Q: What surface does the antibody cover on this Flavobacteriales protein, which contains a mannosyl-glycoprotein endo-beta-N-acetylglucosamidase-like domain?

The target is MRVWILFLTILWVLPSYAGDTIKAAEDNQVPELTIANVKKVLKEEKILFPEIVLRQAITETGWFKCTNCSLSRNNIFGFYYKKKYLVFDNWVECVRYYKRWQGRHYVNGDYYAFLKKVGYATNPRYIEDLKAIKLDKK

The starting Fv is VH: EVQLVQSGAEVKKPGESLRISCKGSGYDFTKFSITWVRQMPGKGLEWMGRIITKLLYTNYSPSFQGHVTISADKSISTAYLQWSSLKASDTAMYYCARNISRRSSVLAYWGQGTLVTVSS VL: DIQMTQSPSSLSASVGDRVTITCRASQSVGNYLNWYQQKPGKAPKLLIYAASKLQSGVPSRFSGSGSGTDFTLTISSLQPEDFATYYCQQNVVGEPQTFGQGTKVEIK

Backbone model:
């Protein structure tokens, strides 16, 4: 089965959350797309379960190196809506979109169970594939 | 200094085509988006769409999708707003604007506006 | 689309008055809410971004507050140059970045 490419239909109605700081406004740079910088931005944007969400980005982009994926659209999470992939000015904006999506849909409990419940991907092994990603401890 | 300089006022008839321009200077054009905003006479501001200049990708408001074309030429740091067939209801002031920073879509820099008048 | 509704549509005030303008979003926009000032024949000017952050060069008598769906622009002591139309705008990622209908502040 070749359904490991993640497709997600996202409702546009998203709440915002406390800690909505656009503090990096004084930093006009978009960091290079690396594991270290994604970890940093996920924490700055107060993404819940940033280690799991990092695994989602890695899976969607083939370790940030895929050539036939949503990476060229700065869409590191593979967001798909109204029959097309979303396009962002940069990958930090994609993280901010994820924050809004997460806030709308996540309430509590195990995050892997949440991702399965909302049907984030059609791949029945999606959660197992996320868990299998090996990350450095740094 | 960041500047957006728009093309001059236009007087047109219904059915004619038109392309107006917005030239950015004082910054790297390909690192920021350009947004187009309409203001009909005596009315408020309307977000029409934006172009991601690096990718030449355009995102439209549903109200303007299919009615206008937003494009850019990276080699001359210029964004465009274009109609293939103008209507009288296209009579308005049109602004271009650039985001405040690379991480934010807040519209901090504005062109002087281009008045388009469409009348028979 | 996220609808932005300003209140009031217009108001009359005297120099020195405290002026308050409200903006309501049809759904939460977090702090992705900006305020603009526009004078006749001029382009809009950014006053406030991220709900409460003052843009460089904007007088400190302007302030913004709120989050989620309800926002307020306050002018603590109205000056002659503040007679203008004010717009709120949401800039949520992935949405058409809609403006409120405007609030005209006129001299009494």
């Amino acid at each position: 089965m070749r359904v490991w490419i993640l497709f997600l239909t996202i409702l546009w109605v998203l709440p915002s959350y406390a800690g909505d700081t656009i503090k990096a406004a004084e930093d006009n740079q978009v960091p290079e797309l690396t594991i270290a910088n994604v970890k940093k931005v996920l924490k700055e944007e107060k993404i819940l379960f940033p280690e799991i969400v990092l695994r989602q980005a890695i899976t969607e982009t083939g370790w940030f190196k895929c050539t036939n994926c949503s990476l060229s659209r700065n869409n590191i999470f593979g967001f798909y809506y109204k029959k097309k992939y979303l396009v962002f000015d940069n990958w930090v904006e994609c993280v901010r979109y994820y924050k809004r999506w997460q806030g709308r849909h996540y309430v509590n409990g195990d995050y892997y169970a949440f991702l399965k419940k909302v049907g984030y991907a059609t791949n029945p092994r999606y959660i197992e594939d996320l868990k299998a990603i090996k990350l450095d401890k740094k | 200094e960041v500047q957006l300089v728009q093309s001059g006022a236009e007087v047109k008839k219904p059915g004619e085509s038109l392309r107006i321009s917005c030239k950015g200077s004082g910054y790297d054009f390909t690192k920021f988006s350009i947004t187009w905003v309409r203001q009909m006479p005596g009315k408020g501001l309307e977000w029409m769409g934006r172009i991601i200049t690096k990718l030449l990708y355009t995102n439209y408001s549903p109200s303007f999708q299919g009615h206008v074309t937003i494009s850019a030429d990276k080699s001359i740091s210029t964004a465009y707003l274009q109609w293939s067939s103008l209507k009288a209801s296209d009579t308005a002031m049109y602004y271009c604007a650039r985001n405040i920073s690379r991480r934010s879509s807040v519209l901090a820099y504005w062109g002087q506006g281009t008045l388009v008048t469409v009348s028979s | 689309d996220i609808q932005m509704t300003q209140s009031p549509s217009s108001l009359s005030a005297s120099v020195g008055d405290r002026v308050t303008i409200t903006c309501r979003a049809s759904q939460s926009v977090g702090n992705y809410l900006n305020w603009y000032q526009q004078k006749p024949g001029k382009a809009p000017k950014l006053l406030i971004y991220a709900a409460s952050k003052l843009q460089s060069g904007v007088p400190s008598r302007f302030s913004g507050s709120g989050s989620g769906t309800d926002f307020t622009l306050t002018i603590s002591s109205l000056q002659p140059e503040d007679f203008a139309t004010y717009y709120c705008q949401q800039n949520v990622v992935g949405e058409p970045q809609t403006f409120g209908q405007g609030t005209k502040v006129e001299i009494k």

A: It covers a loop around target Gln29, another bearing Val87, Phe88 and Asp89, and a helix displaying Glu93, Arg96, Tyr97 and Arg100. Numbering is sequential along each chain. The structures are models, so every binding effect is a prediction, not a measurement.

Q: Does heavy-chain R103Y gain or lose affinity?

A: It is predicted to lose affinity. In CDR-H3, Arg103 forms a salt bridge with target Glu44 and a hydrogen bond to the Gln29 backbone. Tyrosine lacks the charge for that bridge, a plausible reason, though the design has no reliable placement.

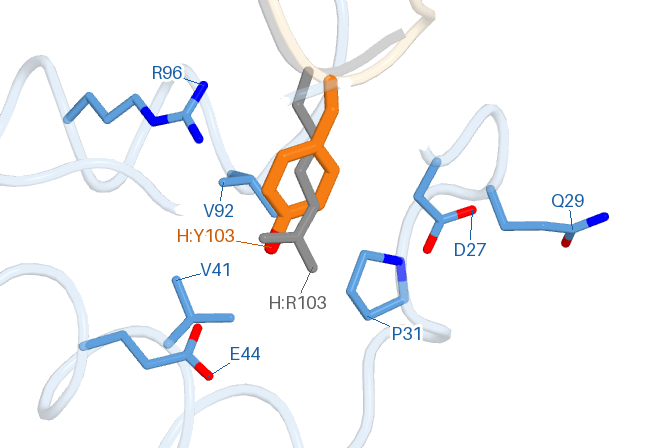
Heavy-chain R103Y near target Gln29, Glu44 and Arg96, with the old side chain gray, the new orange and target residues blue. Each close-up shows one of several predicted models, with close polar atoms joined by dashes; the description keeps to bonds found in a majority of the models.

Q: Does heavy-chain R102N with light-chain S28F and N31W weaken the hold?

A: Yes, the modelled hold is much weaker. Arg102 hydrogen-bonds to target Gln29, which shorter asparagine may not reach. The CDR-L1 swaps add bulk where there is little contact. With the binding geometry uncertain, none can be singled out.

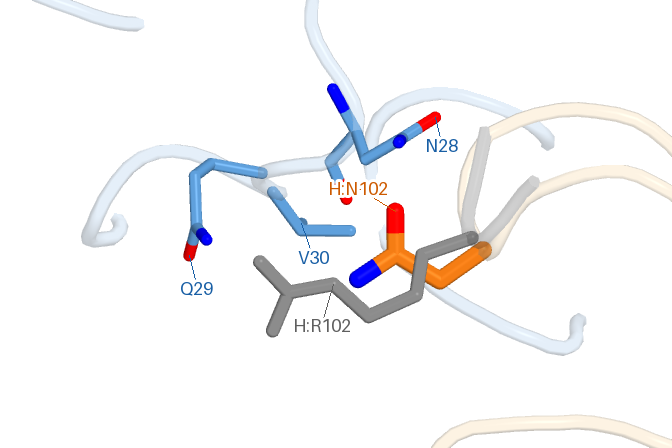
Heavy-chain R102N, overlaid on the earlier pose, near target Asn28, Gln29 and Val30.

Q: Rate heavy-chain R50L and R102T with light-chain S28N and G30L: helps, hurts or neutral?

A: It hurts predicted binding badly. Leucine cannot reproduce the salt bridge from CDR-H2 Arg50 to target Asp89, and Arg102 is shortened again. Either could matter, but the model settles on no dependable arrangement.

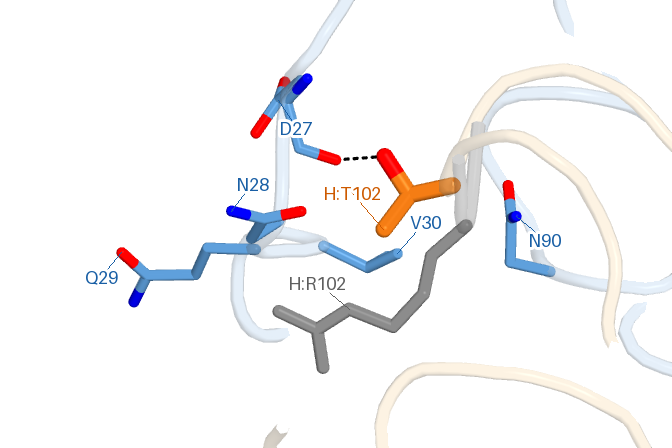
Heavy-chain R102T near target Gln29 and Asn90.

Q: Is affinity gained or lost with heavy-chain Y57W?

A: Computed affinity is lost. Tyr57 in CDR-H2 rests against target Val87. The larger tryptophan may fit poorly there, although its position is unresolved.

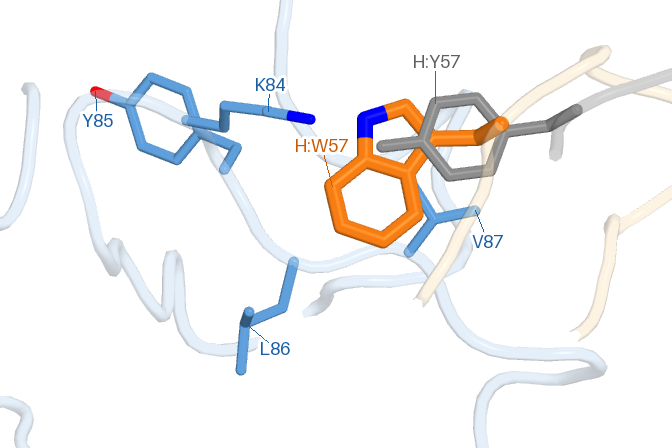
Heavy-chain Y57W near target Leu86 and Val87.

Q: Does heavy-chain I52V with light-chain S28V and G94S loosen the grip?

A: Yes, considerably, in the prediction. Ile52 lies against target Val87 and Asp89, and valine offers less surface. Serine may also restrict CDR-L3 where Gly94 allows flexibility. Without a trustworthy complex, both explanations are tentative.

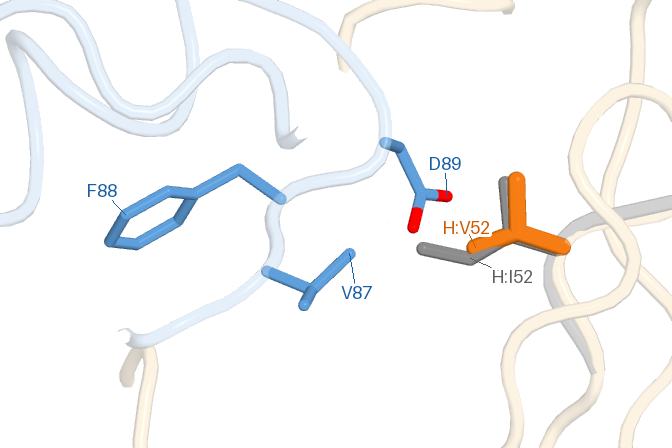
Heavy-chain I52V, overlaid on the earlier pose, near target Val87, Phe88 and Asp89.

Q: How do you rate heavy-chain R50H with light-chain V93I and E95D?

A: Neutral, as modelled. His50 hydrogen-bonds to target Asp89 but gives up the salt bridge and the bond to the Val87 backbone. Ile93 retains target Phe88, Glu93 and Tyr97, adding Arg96 and a backbone bond to Arg100. Asp95 preserves the salt bridge to Arg100. Gains and losses may cancel.

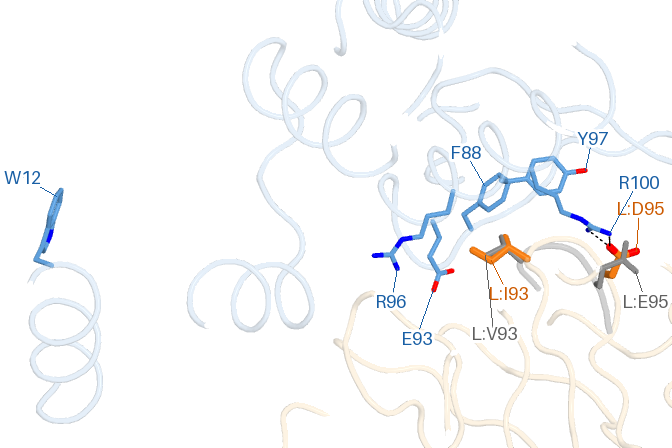
Light-chain V93I and E95D near target Phe88, Tyr97 and Arg100.

Q: What happens to affinity with heavy-chain Y57L and R102G plus light-chain V92T?

A: Predicted affinity falls sharply. The swaps remove the ring against target Val87 and the side chain bonding to Gln29, and make a contact with target Arg100 more polar. The resulting fit is too uncertain to apportion blame.

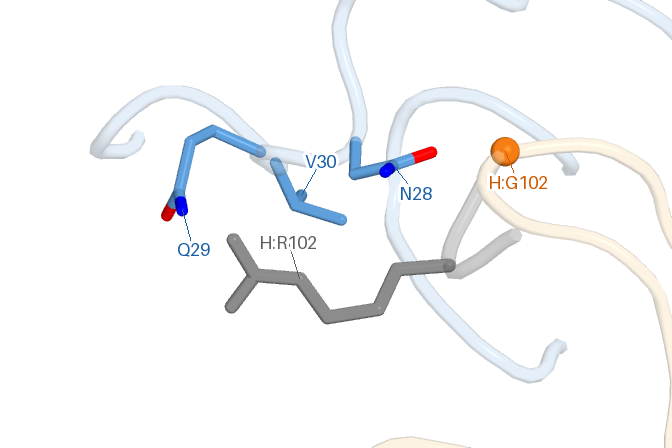
Heavy-chain R102G, overlaid on the earlier pose, near target Asn28, Gln29 and Val30.

Q: Is the hold reduced by heavy-chain S33K with light-chain V92D and E95W?

A: Yes, a large reduction is expected. Ser33 in CDR-H1 hydrogen-bonds to target Asp89, while Val92 and Glu95 meet target Arg100. Lysine may be too long, and tryptophan cannot keep Glu95's salt bridge. No credible placement emerges to check this.

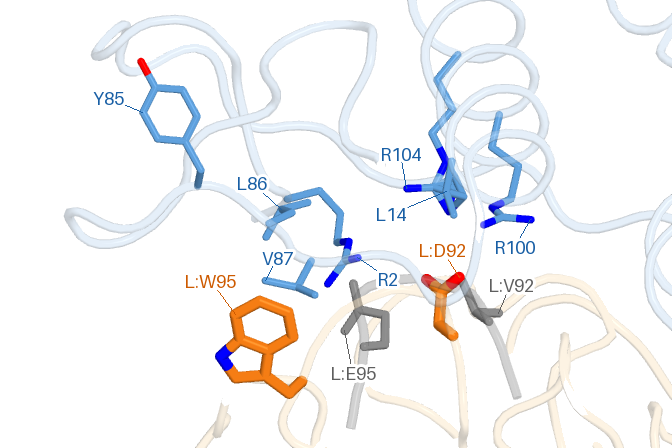
Light-chain E95W and V92D near target Arg100 and Arg104.

Q: Rate heavy-chain S33R and L55T with light-chain V92L.

A: They hurt greatly in the model, which cannot place the antibody reliably. Leu55 only grazes the target, and Leu92 enlarges a residue against target Arg100. Arginine, like lysine, may crowd Ser33's place beside Asp89 despite its complementary charge, but neither swap is isolated.

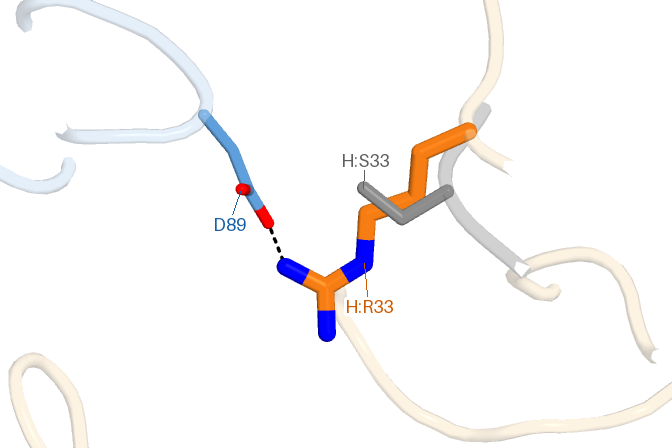
Heavy-chain S33R near target Asp89.

Q: Does heavy-chain S101L gain or lose affinity against the running best?

A: It gains predicted affinity and becomes the running best. Ser101 merely brushes target Asn28, whereas leucine nestles against Asn28 and Gln29 and bonds through its backbone to Asn90. The antibody shifts: heavy-chain Arg102 gains a salt bridge to Glu44 and backbone bonds to Asp27 and Arg96, while Arg103 loses its bond to Arg96. Leucine seems to fill unused space and reseat CDR-H3.

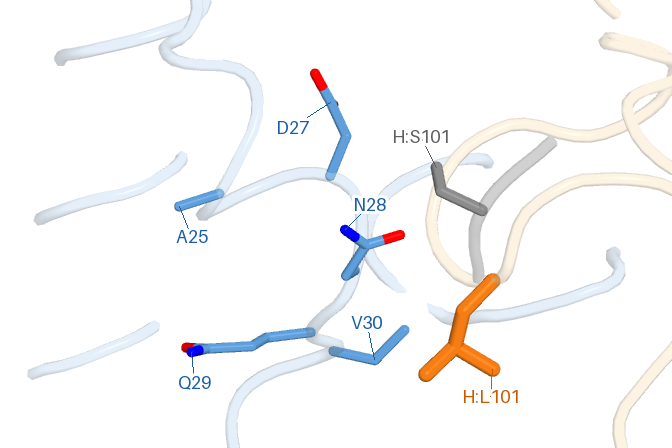
Heavy-chain S101L near target Asp27, Asn28 and Gln29.

Q: Do heavy-chain L101F and S104T with light-chain Y32R and G94Y weaken the hold?

A: Yes, the computed hold is far weaker, with no clear binding geometry. Phenylalanine may overfill Leu101's space, and threonine may crowd target Asp89 and Glu93. Replacing Tyr32, which leans on target Arg96, with arginine could bring like charges together.

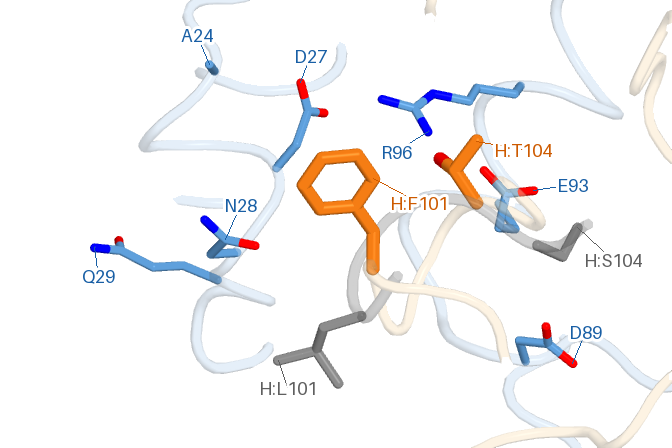
Heavy-chain L101F and S104T, overlaid on the earlier pose, near target Gln29, Asp89 and Glu93.

Q: Does light-chain S52N help, hurt or make no difference?

A: It is predicted to be neutral and is set aside. Neither residue makes lasting target contact from this CDR-L2 position.

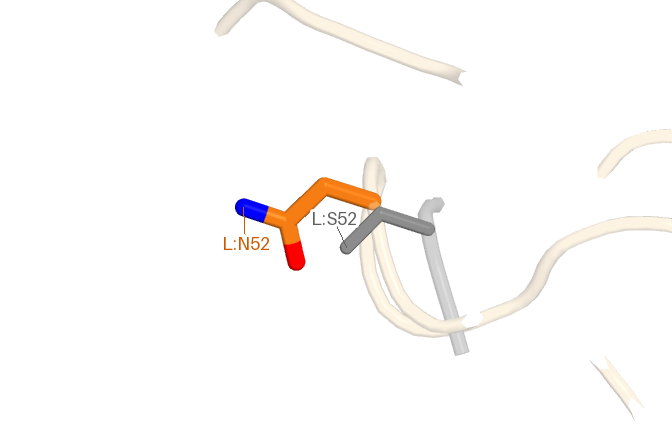
Light-chain S52N, with no target residue close enough to draw.

Q: How does affinity respond to heavy-chain I52L, L55I and L101E with light-chain Y32M?

A: Modelled affinity drops steeply. The CDR-H2 swaps reshape contacts with target Val87, Phe88 and Arg73, and methionine replaces the ring against Arg96. Glu101 could bring negative charge near target Asp27. The structure is too doubtful to separate these effects.

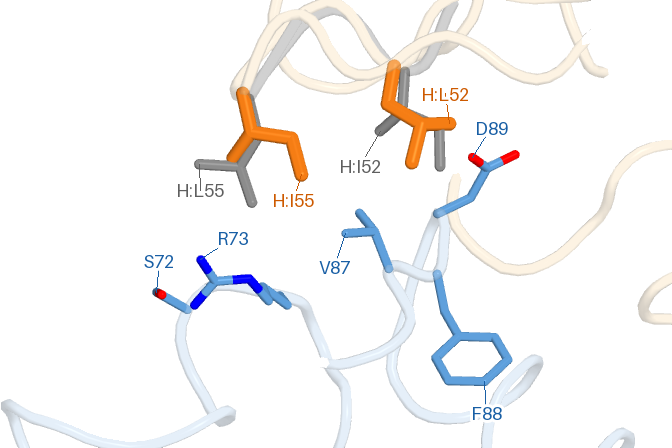
Heavy-chain I52L and L55I, overlaid on the earlier pose, near target Arg73, Val87 and Phe88.

Q: Do light-chain Y32E, S52N and G94L reduce the hold?

A: No, the predicted hold is firmer, and all three join the running best. Glu32 forms a salt bridge with target Arg96. Where Gly94 only skims target Tyr97, leucine meets the hydrophobic Leu86, Phe88 and Tyr97. Asn52 still makes no steady contact. These gains apparently outweigh a shift that separates heavy-chain Ile52 from Val87 and breaks light-chain Glu95's bridge to Arg100.

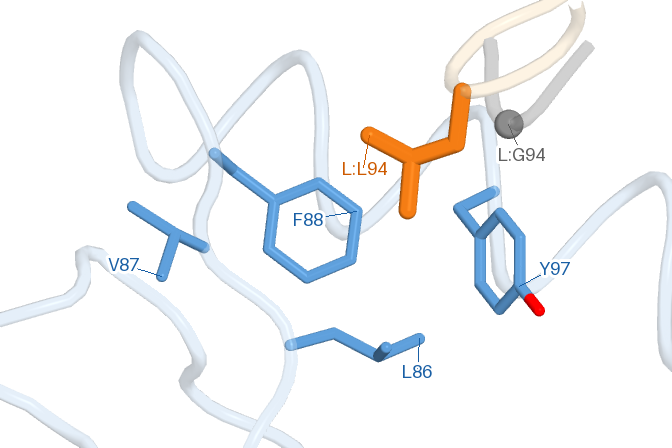
Light-chain G94L near target Leu86, Phe88 and Tyr97.

Q: Rate heavy-chain F32H, I100R and S104A with light-chain Y49L.

A: Together they help predicted binding and enter the running best. Heavy-chain Arg100 reaches target Asp27 and hydrogen-bonds to the Ala25 backbone, while framework Leu49 touches Ala24; neither predecessor makes steady contact. Ala104 stays against Asp89 and Glu93, losing serine's side-chain bond, and His32 stays clear. After another shift, heavy-chain Leu101 leaves Asn28 and bonds to Asp27, and Arg102 meets Pro31. Broader coverage of this loop may explain the gain.

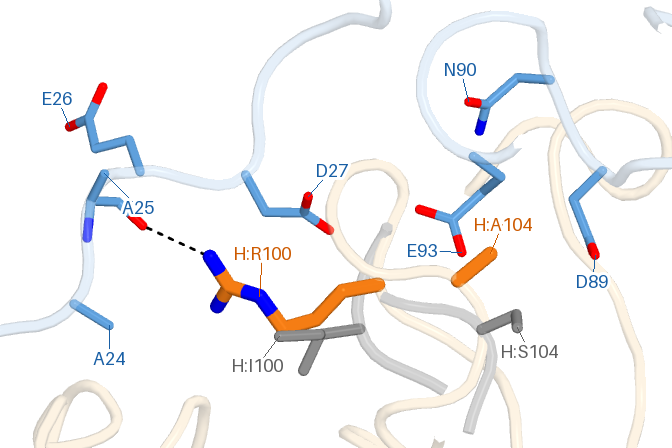
Heavy-chain S104A and I100R near target Ala25, Asp27 and Glu93.

Q: Is affinity gained or lost with heavy-chain L55P and light-chain K53R, L54Y and L94I?

A: Neither; computed affinity is about the same, so the running best stands. Arg53 and Ile94 keep their predecessors' contacts. Tyr54 retains backbone bonds to target Ile22 and Ala24 while adding contact along Thr21 to Lys23. Pro55 settles against Val87, but heavy-chain Arg102 loses Pro31. The extra contacts bring no evident net benefit.

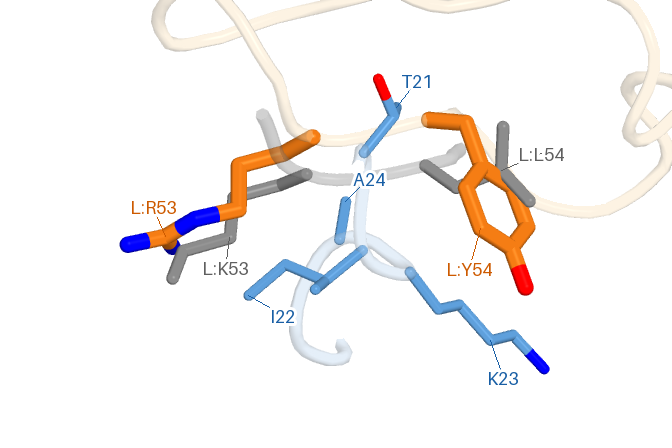
Light-chain L54Y and K53R near target Thr21, Ile22, Lys23 and Ala24.

Q: Which design is best overall?

A: It carries heavy-chain F32H, I100R, S101L and S104A with light-chain Y32E, Y49L, S52N and G94L. It is predicted to bind far better than the start, with a confidently modelled interface.

Its sequence is VH: EVQLVQSGAEVKKPGESLRISCKGSGYDFTKHSITWVRQMPGKGLEWMGRIITKLLYTNYSPSFQGHVTISADKSISTAYLQWSSLKASDTAMYYCARNRLRRASVLAYWGQGTLVTVSS VL: DIQMTQSPSSLSASVGDRVTITCRASQSVGNELNWYQQKPGKAPKLLILAANKLQSGVPSRFSGSGSGTDFTLTISSLQPEDFATYYCQQNVVLEPQTFGQGTKVEIK

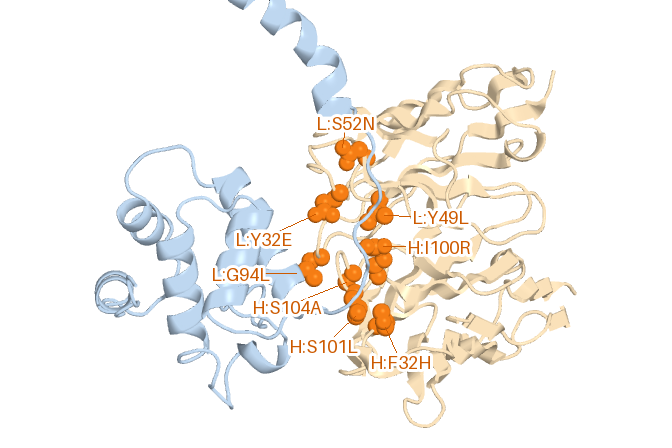
The final complex, target pale blue and binder pale orange, with changed side chains as orange spheres.

Q: What does this target want from a binder?

A: The predictions favor heavy-chain Ser33 and Arg50 as polar partners for target Asp89, with Ile52 alongside and Tyr57 against Val87. In CDR-H3, they favor leucine at 101, the clearest isolated gain, among arginines at 100, 102 and 103, with a small residue at 104.

On the light chain, they favor Glu32 opposite target Arg96 and aliphatic residues at 93 and 94 against the patch of Leu86, Phe88 and Tyr97. CDR-L2 adds backbone bonds to target Ile22 and Ala24.

They disfavor tyrosine at heavy-chain 103 and tryptophan at 57. Long basic residues at heavy-chain 33, replacements for Arg102, phenylalanine or glutamate at 101, and arginine at light-chain 32 also look risky, though that evidence comes only from combined swaps.